Designing a minibinder against Pontibacillus PilZ

The target is the pilus assembly protein PilZ from Pontibacillus, possibly a single domain of it: MLKIGMPITLELKHSDQEEPEVFRCKLVEYHDDVLYIDYPVNQTTGKTGFFFEGTQFKATFVGKDESVYVFETEVRGRKKLNIPVLALHFPGKEQILRIQRRQYVRVETAVDVSVHPSTGSGPSFTSTTVDISGGGAAVISSPNLEVEEEDRIEVWFVIPLASGETQYIQTLSRVVRVWKGNAKERDKLSLEFDEIDENDRQIIIRFCFERQLANRRRSVL

The starting binder is a helical protein of 64 residues: MSEEYQRLYELAEEFAKEYGPFAEKIVDIGYVIILHAARHGLELDDEDLLSALEKIAKKEERRR

Co-folded model of the target and the binder:
Amino acid sequence: MLKIGMPITLELKHSDQEEPEVFRCKLVEYHDDVLYIDYPVNQTTGKTGFFFEGTQFKATFVGKDESVYVFETEVRGRKKLNIPVLALHFPGKEQILRIQRRQYVRVETAVDVSVHPSTGSGPSFTSTTVDISGGGAAVISSPNLEVEEEDRIEVWFVIPLASGETQYIQTLSRVVRVWKGNAKERDKLSLEFDEIDENDRQIIIRFCFERQLANRRRSVL
Amino acid sequence: MSEEYQRLYELAEEFAKEYGPFAEKIVDIGYVIILHAARHGLELDDEDLLSALEKIAKKEERRR
């Protein structure tokens, strides 16, 4: 669930009647029931926060499994590793709230797609997925495609099942996020399936499990 | 491989002509089917392509 360098959000517990102060930090190291973080930076002001031992936070991070983890913590002290760090209490699993954000297994695989933007957002194009699940996909976008979050586009997926059977799945997908690339990376779209035949969704779910199983077979564990 | 798939591209274009306002979309989906077969070294003959396009056209008509 933990990864060195991962971002952690800290919400300072002042008063229930005020807007909480929110800080960002990164995990530097961890051991047993202690997290070591770099000095938190106030998200609004950009200034480094300094906290006494016993200062209490509500901490939030996204784990390796893409779940959101929330827990109560407090500053145990300061320490100097390679950099100055704060030591925070890391409670047992029973005291950590886990919010699973995904209903469907997501697999990283390149699936061929045909993308049909609506309402003059741009011409149709072919592409591939970065990942796919029963609930959505991330697709590589055409350059200069002009779509915004919440725009709906039609996407057809070419799904090669392990049986050798190829399935052609129609979706009406909603743009959840637009990722602008740079000189070396192409733009991407994160999509959620707003309309998909339930039988077709089950085909995608089956495909995702087949790909996940194939990945495990490559790994000697 | 381009000449073998060029015939299939032309077949998809000819098939789509009967679908009026949906013709361009059907051609585009036909292209991705052919591209997928080419990328993965799959056999795709005329009947395979036409069968796939008929299923796609039927799905498109139901959504309208």

The site lies mainly on the target's strands. It combines nonpolar and aromatic side chains (Trp156, Val158, Pro160 and Tyr168) with polar ones (Ser114, His116, Thr126 and Gln170) and several acids (Asp112, Glu154, Glu195 and Asp200). The binder meets this surface with its second and third helices. Every residue numbered above 100 below belongs to the target, and all the others belong to the binder.

Nothing here was measured: the structures and outcomes all come from a model that predicts structure. Each round makes one or more substitutions in the baseline, the best design up to that point, and is compared with it.

1. What happens when glutamate 60, in the binder's third helix, is changed to alanine? Predicted binding is essentially unchanged, and the starting design remains the baseline. Glu60 donates nothing by way of charge pairing: it sits close to the like-charged Glu154 of the target, though it does form a hydrogen bond with Gln170. Alanine gives up both relationships and only grazes Trp156 and Gln170. Relief from the repulsion may offset the lost bond, or neither may matter much.

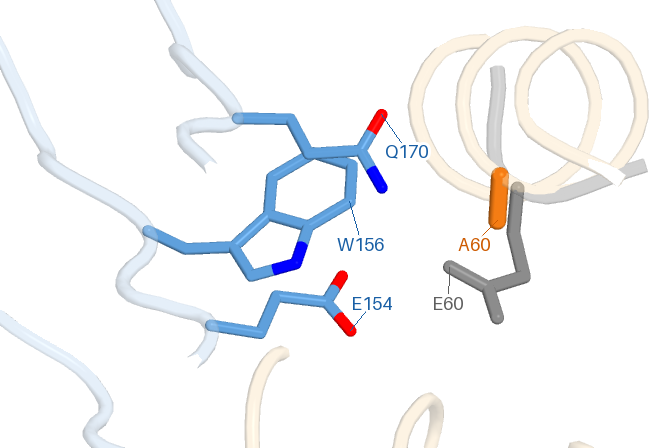
Glutamate 60 to alanine near the target's Glu154, Trp156 and Gln170, with the old side chain in gray, the new one in orange and target residues in blue. Each close-up shows one of several predicted models, with close polar atoms joined by dashes; the discussion ignores those that don't recur across predictions.

2. How does the design fare with arginine 39 to tyrosine, in the second helix? It scores far below the baseline, and the substitution is dropped. Arg39 forms a salt bridge with the target's Asp112, whereas with tyrosine the model cannot settle on a reliable placement for the binder. A neutral ring cannot pair with a carboxylate as arginine's positive tip does, so the missing salt bridge is a likely cause.

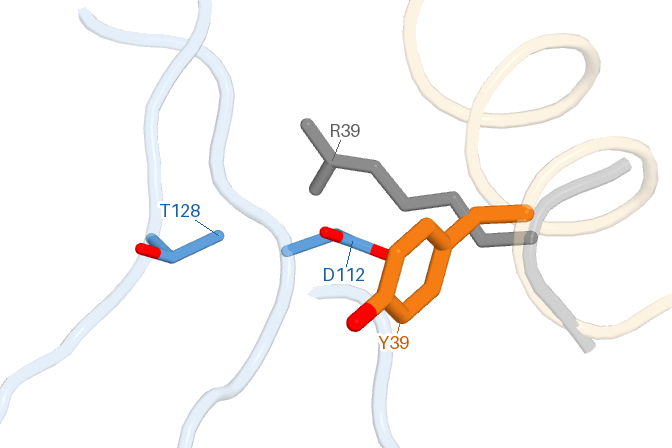
Arginine 39 to tyrosine, shown with the target's Asp112 and Thr128.

3. What is the effect of lysine 25 to histidine, also in the second helix? Predicted affinity is lower, so lysine stays. Lys25 lies against the target's His116 and Glu154 and forms a salt bridge with the latter. The histidine variant yields no trustworthy arrangement of the complex, leaving no new contacts to inspect. Histidine is shorter and mostly uncharged at neutral pH, which probably makes it a poor partner for Glu154.

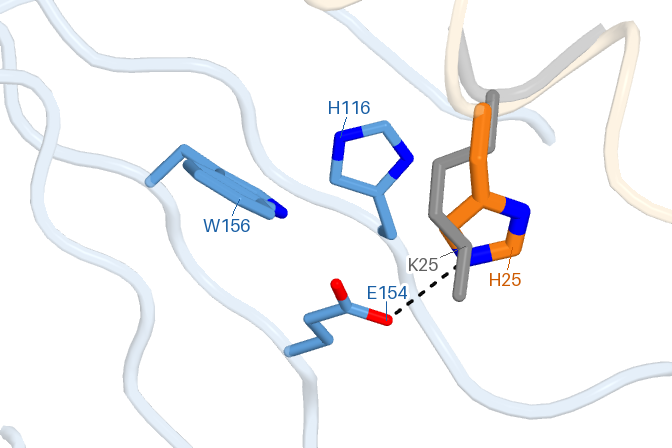
Lysine 25 to histidine, shown with the target's His116, Glu154 and Trp156.

4. What does valine 32 to phenylalanine do in the middle of the second helix? Predicted binding is reduced, and the baseline stands. Val32 is surrounded by the target's Asp112, Val113, Ser114, Thr126 and Val158. With phenylalanine there, the binder's position on the target becomes uncertain. A plausible reading is that the helix already lies too close to the strands to admit a large, rigid ring.

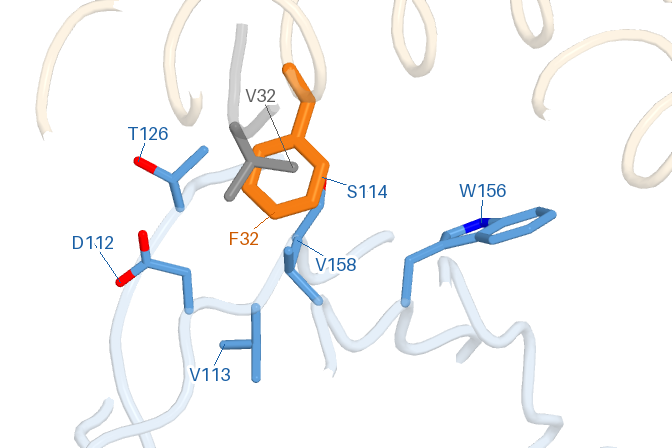
Valine 32 to phenylalanine among the target's Asp112, Val113, Ser114, Thr126, Trp156 and Val158.

5. And what of valine 32 to alanine? This design scores above the baseline and replaces it. Ala32 only brushes the five target residues that valine pressed against, but its neighbors gain contacts: the binder's Asp28 makes a hydrogen bond involving backbone with Ser114, and Leu35 now rests on Thr126. The smaller side chain seems to let the helix seat itself better. A residue can therefore be useful by leaving room, even as its own contacts fade.

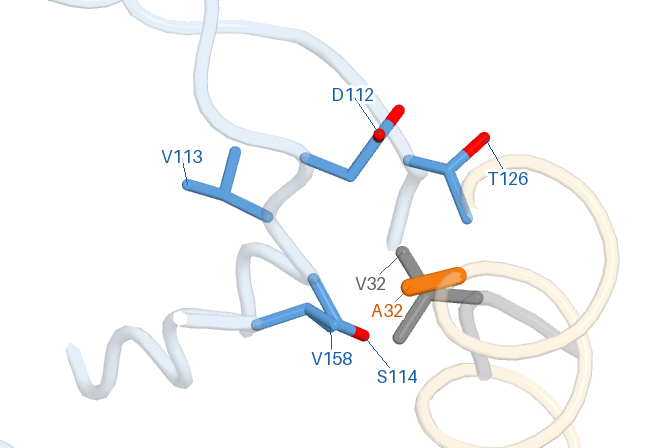
Valine 32 to alanine among the target's Asp112, Val113, Ser114, Thr126 and Val158.

6. What follows from aspartate 28 to methionine, one helical turn from Ala32? Predicted affinity is much higher, and Met28 joins Ala32 in the baseline. Asp28 had its hydrogen bond with the target's Ser114 and a contact with Ser124. Methionine loses the bond but spreads across His116, Ser124, Phe125 and Thr126, while the binder's Ile29 picks up a contact with Ser114. A long, flexible, nonpolar chain probably suits this patch because it covers more surface and avoids the cost of stripping water from a charged group.

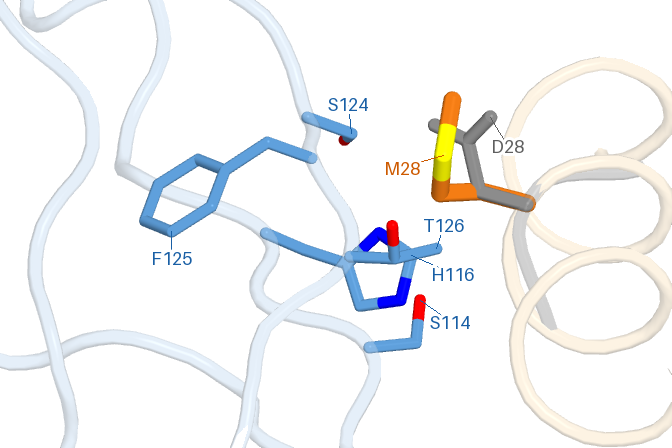
Aspartate 28 to methionine, shown with the target's Ser114, His116, Ser124, Phe125 and Thr126.

7. What does glutamate 60 to alanine do in this newer baseline? Once again predicted binding is about the same, and glutamate is retained. Alanine now rests against the target's Trp156, in place of the hydrogen bond with Gln170 and the unfavorable proximity to Glu154. The same result in two backgrounds suggests that the interface depends little on this glutamate.

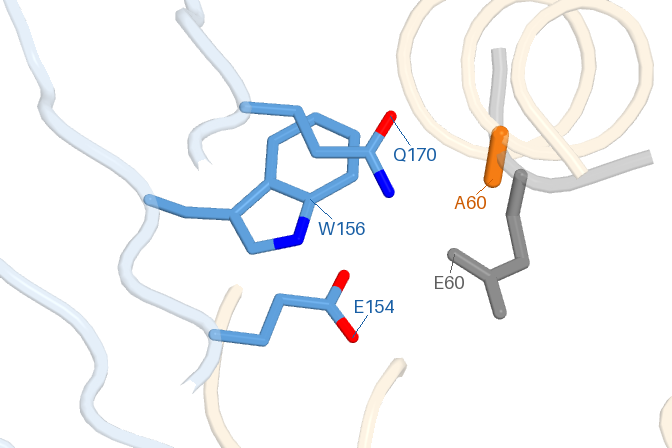
Glutamate 60 to alanine in the newer baseline, beside the target's Glu154, Trp156 and Gln170.

8. What happens when isoleucine 29 to leucine, in the second helix, is combined with lysine 59 to methionine, in the third? The pair scores far below the baseline, and neither is kept. Leu29 still touches the target's Trp156 but loses Ser114. Met59 also stays on Trp156, but cannot reproduce lysine's hydrogen bond to the backbone of Tyr168 or its salt bridge with Asp200. A new contact between the binder's Glu24 and Ser124 evidently does not compensate. Losing lysine's charged tip is a tempting explanation, but the two substitutions arrive together and their effects cannot be separated.

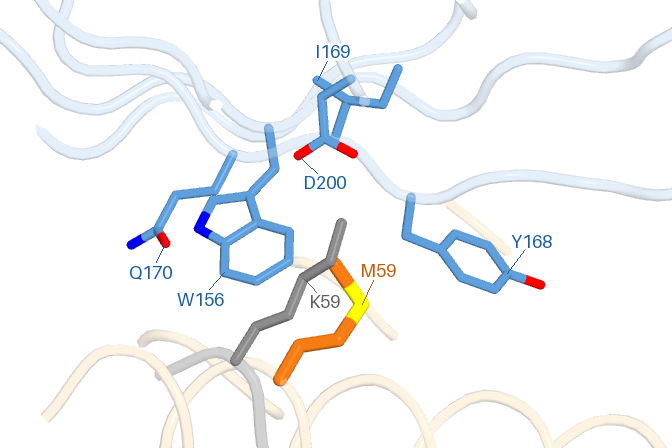
Lysine 59 to methionine, shown with the target's Trp156, Tyr168, Ile169, Gln170 and Asp200.

9. How does arginine 39 to tryptophan turn out? Predicted binding is sharply reduced, and Arg39 remains. The salt bridge with the target's Asp112 disappears, and tryptophan finds no lasting contact to replace it. Two different aromatic residues have now cost a great deal here, which suggests that the position needs arginine's charge and reach more than it needs bulk.

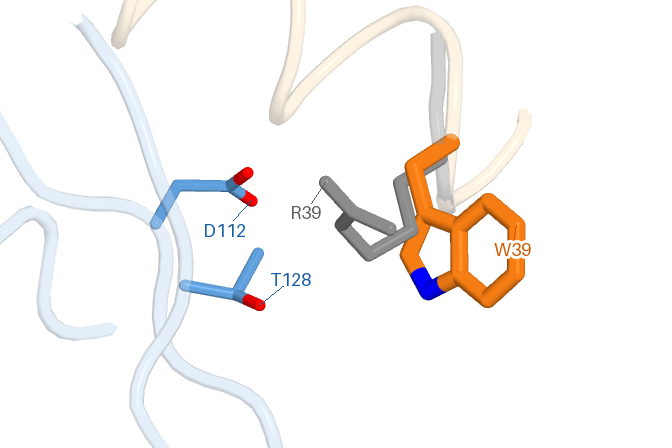
Arginine 39 to tryptophan, shown with the target's Asp112 and Thr128.

10. What comes of isoleucine 29 to valine? Predicted affinity is about level with the baseline, which keeps its isoleucine. Valine touches the same target residues, Ser114 and Trp156. It has the same branching next to the backbone and is just one carbon smaller, so that extra carbon appears to contribute little.

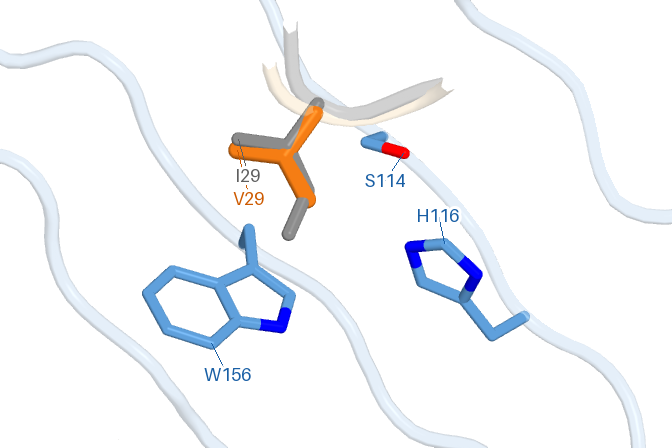
Isoleucine 29 to valine beside the target's Ser114, His116 and Trp156.

11. What is the result of histidine 36 to serine, in the second helix, together with arginine 63 to serine, at the end of the third? Predicted binding is improved, and both serines enter the baseline. His36 hydrogen-bonded to the target's Asp112 and lay against Asp112, Val158 and Pro160. Ser36 still touches the first two and has a hydrogen bond involving backbone with Asp112, while the binder's His40 takes over the contact with Pro160. Ser63 preserves arginine's hydrogen bond to Gln170 but gives up the packing there and a salt bridge with Glu195. Met28 also loses touch with His116 and Thr126 in this model. With so much lost, the contacts do not readily explain the gain. Smaller side chains may ease the fit, but neither serine can be credited alone.

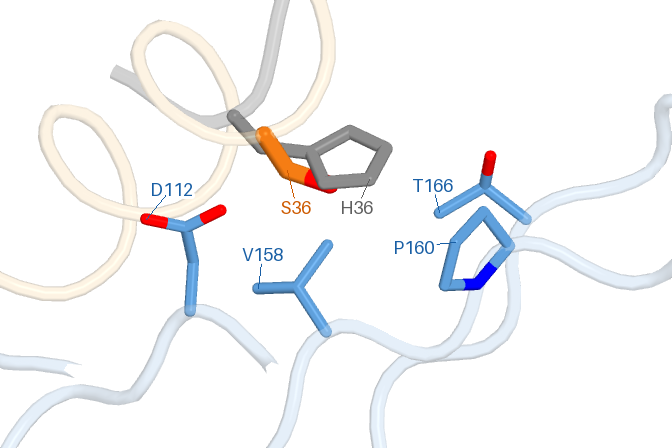
Histidine 36 to serine, shown with the target's Asp112, Val158, Pro160 and Thr166.

12. What does lysine 25 to arginine do? Predicted binding is effectively unchanged, and the baseline keeps lysine. Arginine maintains the salt bridge with the target's Glu154 and the contact with His116, though it packs less against Glu154. Elsewhere, the binder's Glu60 gains a hydrogen bond to Trp156. Set beside the histidine result, this suggests that a long, positively charged side chain is what counts, and that either of the two will serve.

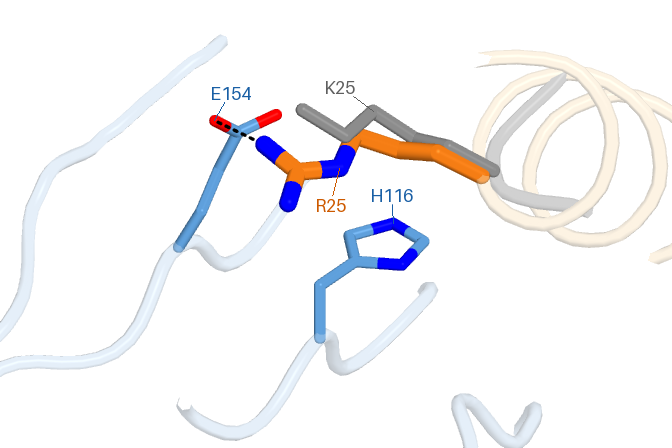
Lysine 25 to arginine beside the target's His116 and Glu154.

13. How does the design respond to isoleucine 56 to valine, in the third helix? It scores above the baseline, and Val56 is carried forward. Both residues lie against the target's Trp156 and Tyr168, so the contacts themselves show no reason for the difference. Valine may fit a little more comfortably against the two rings while keeping the surface nonpolar.

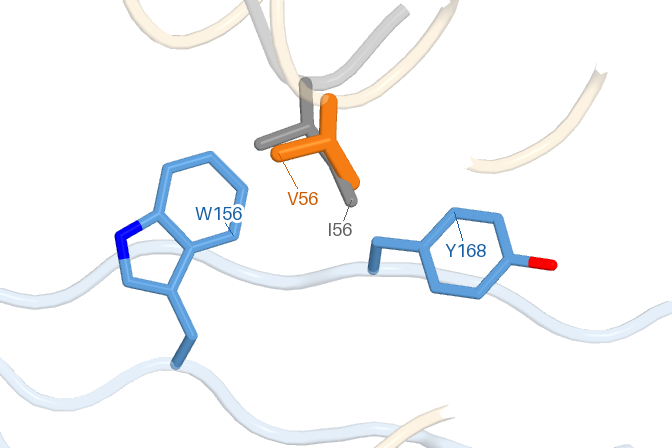
Isoleucine 56 to valine against the target's Trp156 and Tyr168.

14. What about alanine 16 to glycine, in the first helix? Predicted affinity is lower, and alanine is kept. Neither residue makes a persistent contact with the target, yet the interface shifts. The binder's Tyr9 comes to lie on Phe125 and hydrogen-bonds to both the backbone and the side chain of Thr126, while Leu35 loses its contact with Thr126. Glycine tends to destabilize helices, so it may disturb the fold that supports the binding face. New contacts do not necessarily mean a better design.

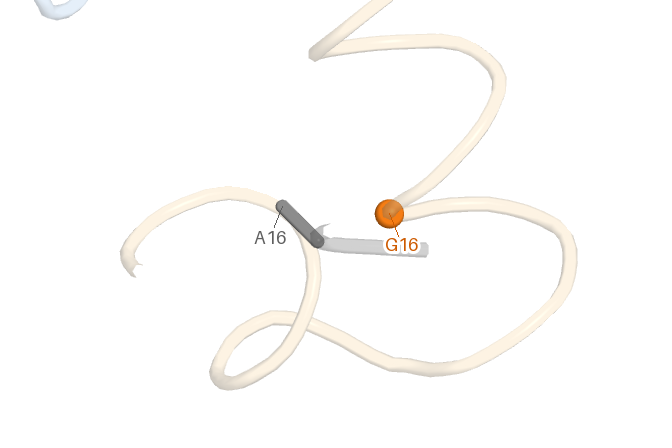
Alanine 16 to glycine, with the old binder laid onto the new pose and no target residue near enough to draw.

15. What happens with isoleucine 29 to threonine? Predicted binding stays about the same, so the baseline is unaltered. Ile29 at this stage touches only the target's Trp156. Threonine keeps that contact and adds a hydrogen bond to Ser114. The binder's Glu24 gains a hydrogen bond to the backbone of Ser124 and Glu60 gains one to Trp156, while Val56 loses contact with Tyr168. These changes may roughly cancel. Like valine, threonine branches next to the backbone, and the position seems to accept that shape with or without a hydroxyl group.

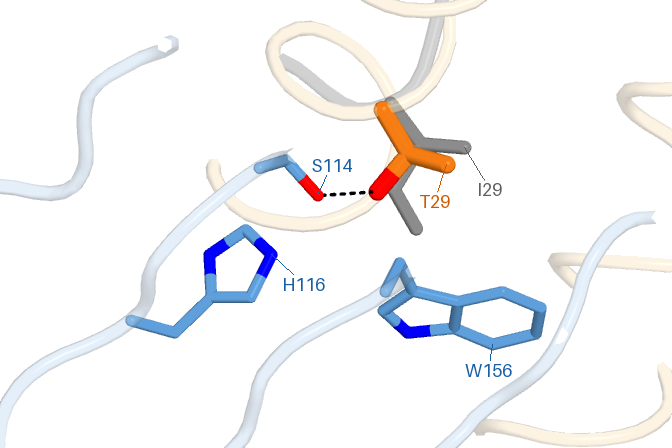
Isoleucine 29 to threonine beside the target's Ser114, His116 and Trp156.

16. What is the effect of alanine 32 to lysine? Predicted affinity is far lower, and Ala32 stays. Where alanine made only glancing contacts, lysine presses on the target's Asp112, Val113 and Thr126, forms a salt bridge with Asp112 and hydrogen-bonds to the backbone of Ser127. The binder's Leu35, however, comes away from Thr126. The long chain probably keeps the helix from seating properly, and its charge may be costly to bury. This agrees with the phenylalanine and valine results: room appears to matter more here than added interactions.

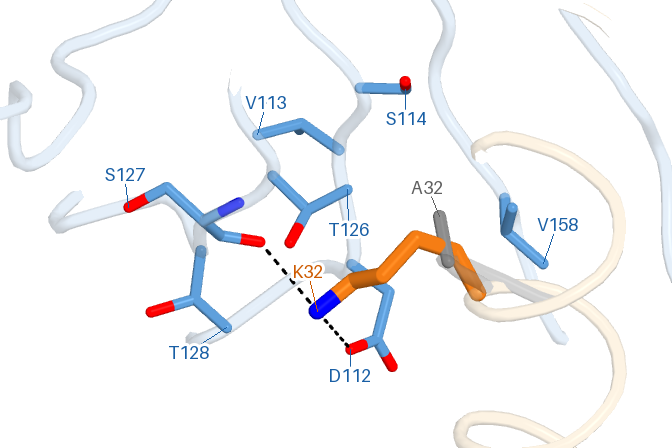
Alanine 32 to lysine, shown with the target's Asp112, Val113, Ser114, Thr126, Ser127, Thr128 and Val158.

The best design overall is the baseline established in round 13. It carries valine 32 to alanine, aspartate 28 to methionine, histidine 36 to serine, arginine 63 to serine and isoleucine 56 to valine. It scores far above the starting design, and its interface is predicted with confidence.

Its sequence is: MSEEYQRLYELAEEFAKEYGPFAEKIVMIGYAIILSAARHGLELDDEDLLSALEKVAKKEERSR

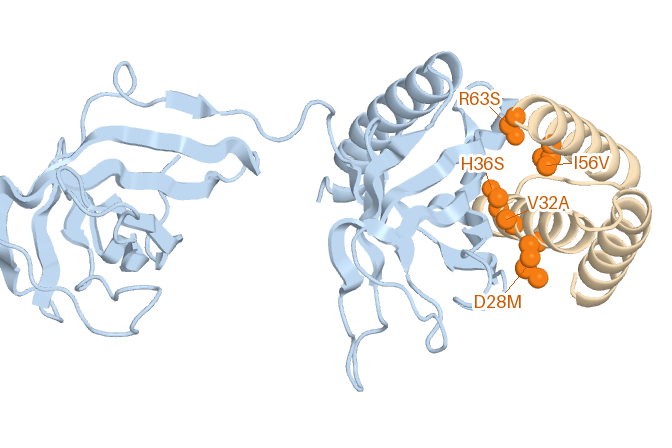
The whole final complex, with the target in pale blue, the binder in pale orange and the side chains that differ from the start as orange spheres.

For this target, the predictions favor a second helix that lies close against the strands. That means a very small residue at binder position 32 and a flexible, nonpolar methionine at 28, which in the final model covers the target's His116, Ser124, Phe125 and Thr126. Leu35 on Thr126 and His40 on Pro160 extend this face. Serines at 36 and 63 are favored as a pair, with their separate contributions unknown.

The predictions also favor long, positive side chains opposite the target's acids: arginine at 39 for Asp112, and lysine or arginine at 25 for Glu154. Lys59, which reaches Asp200 and the backbone of Tyr168, looks worth keeping, although it was only ever replaced alongside another residue. The target's Trp156 and Tyr168 are met by modestly sized nonpolar residues, including Ile29, Ile33, Ala52 and Val56, with valine preferred to isoleucine at 56. Position 29 also tolerates valine or threonine, and position 60 tolerates alanine.

The choices the predictions weigh against are aromatic rings at 39, histidine at 25, leucine at 29 combined with methionine at 59, glycine at 16 in the supporting helix, and a large side chain at 32, even one that makes a salt bridge.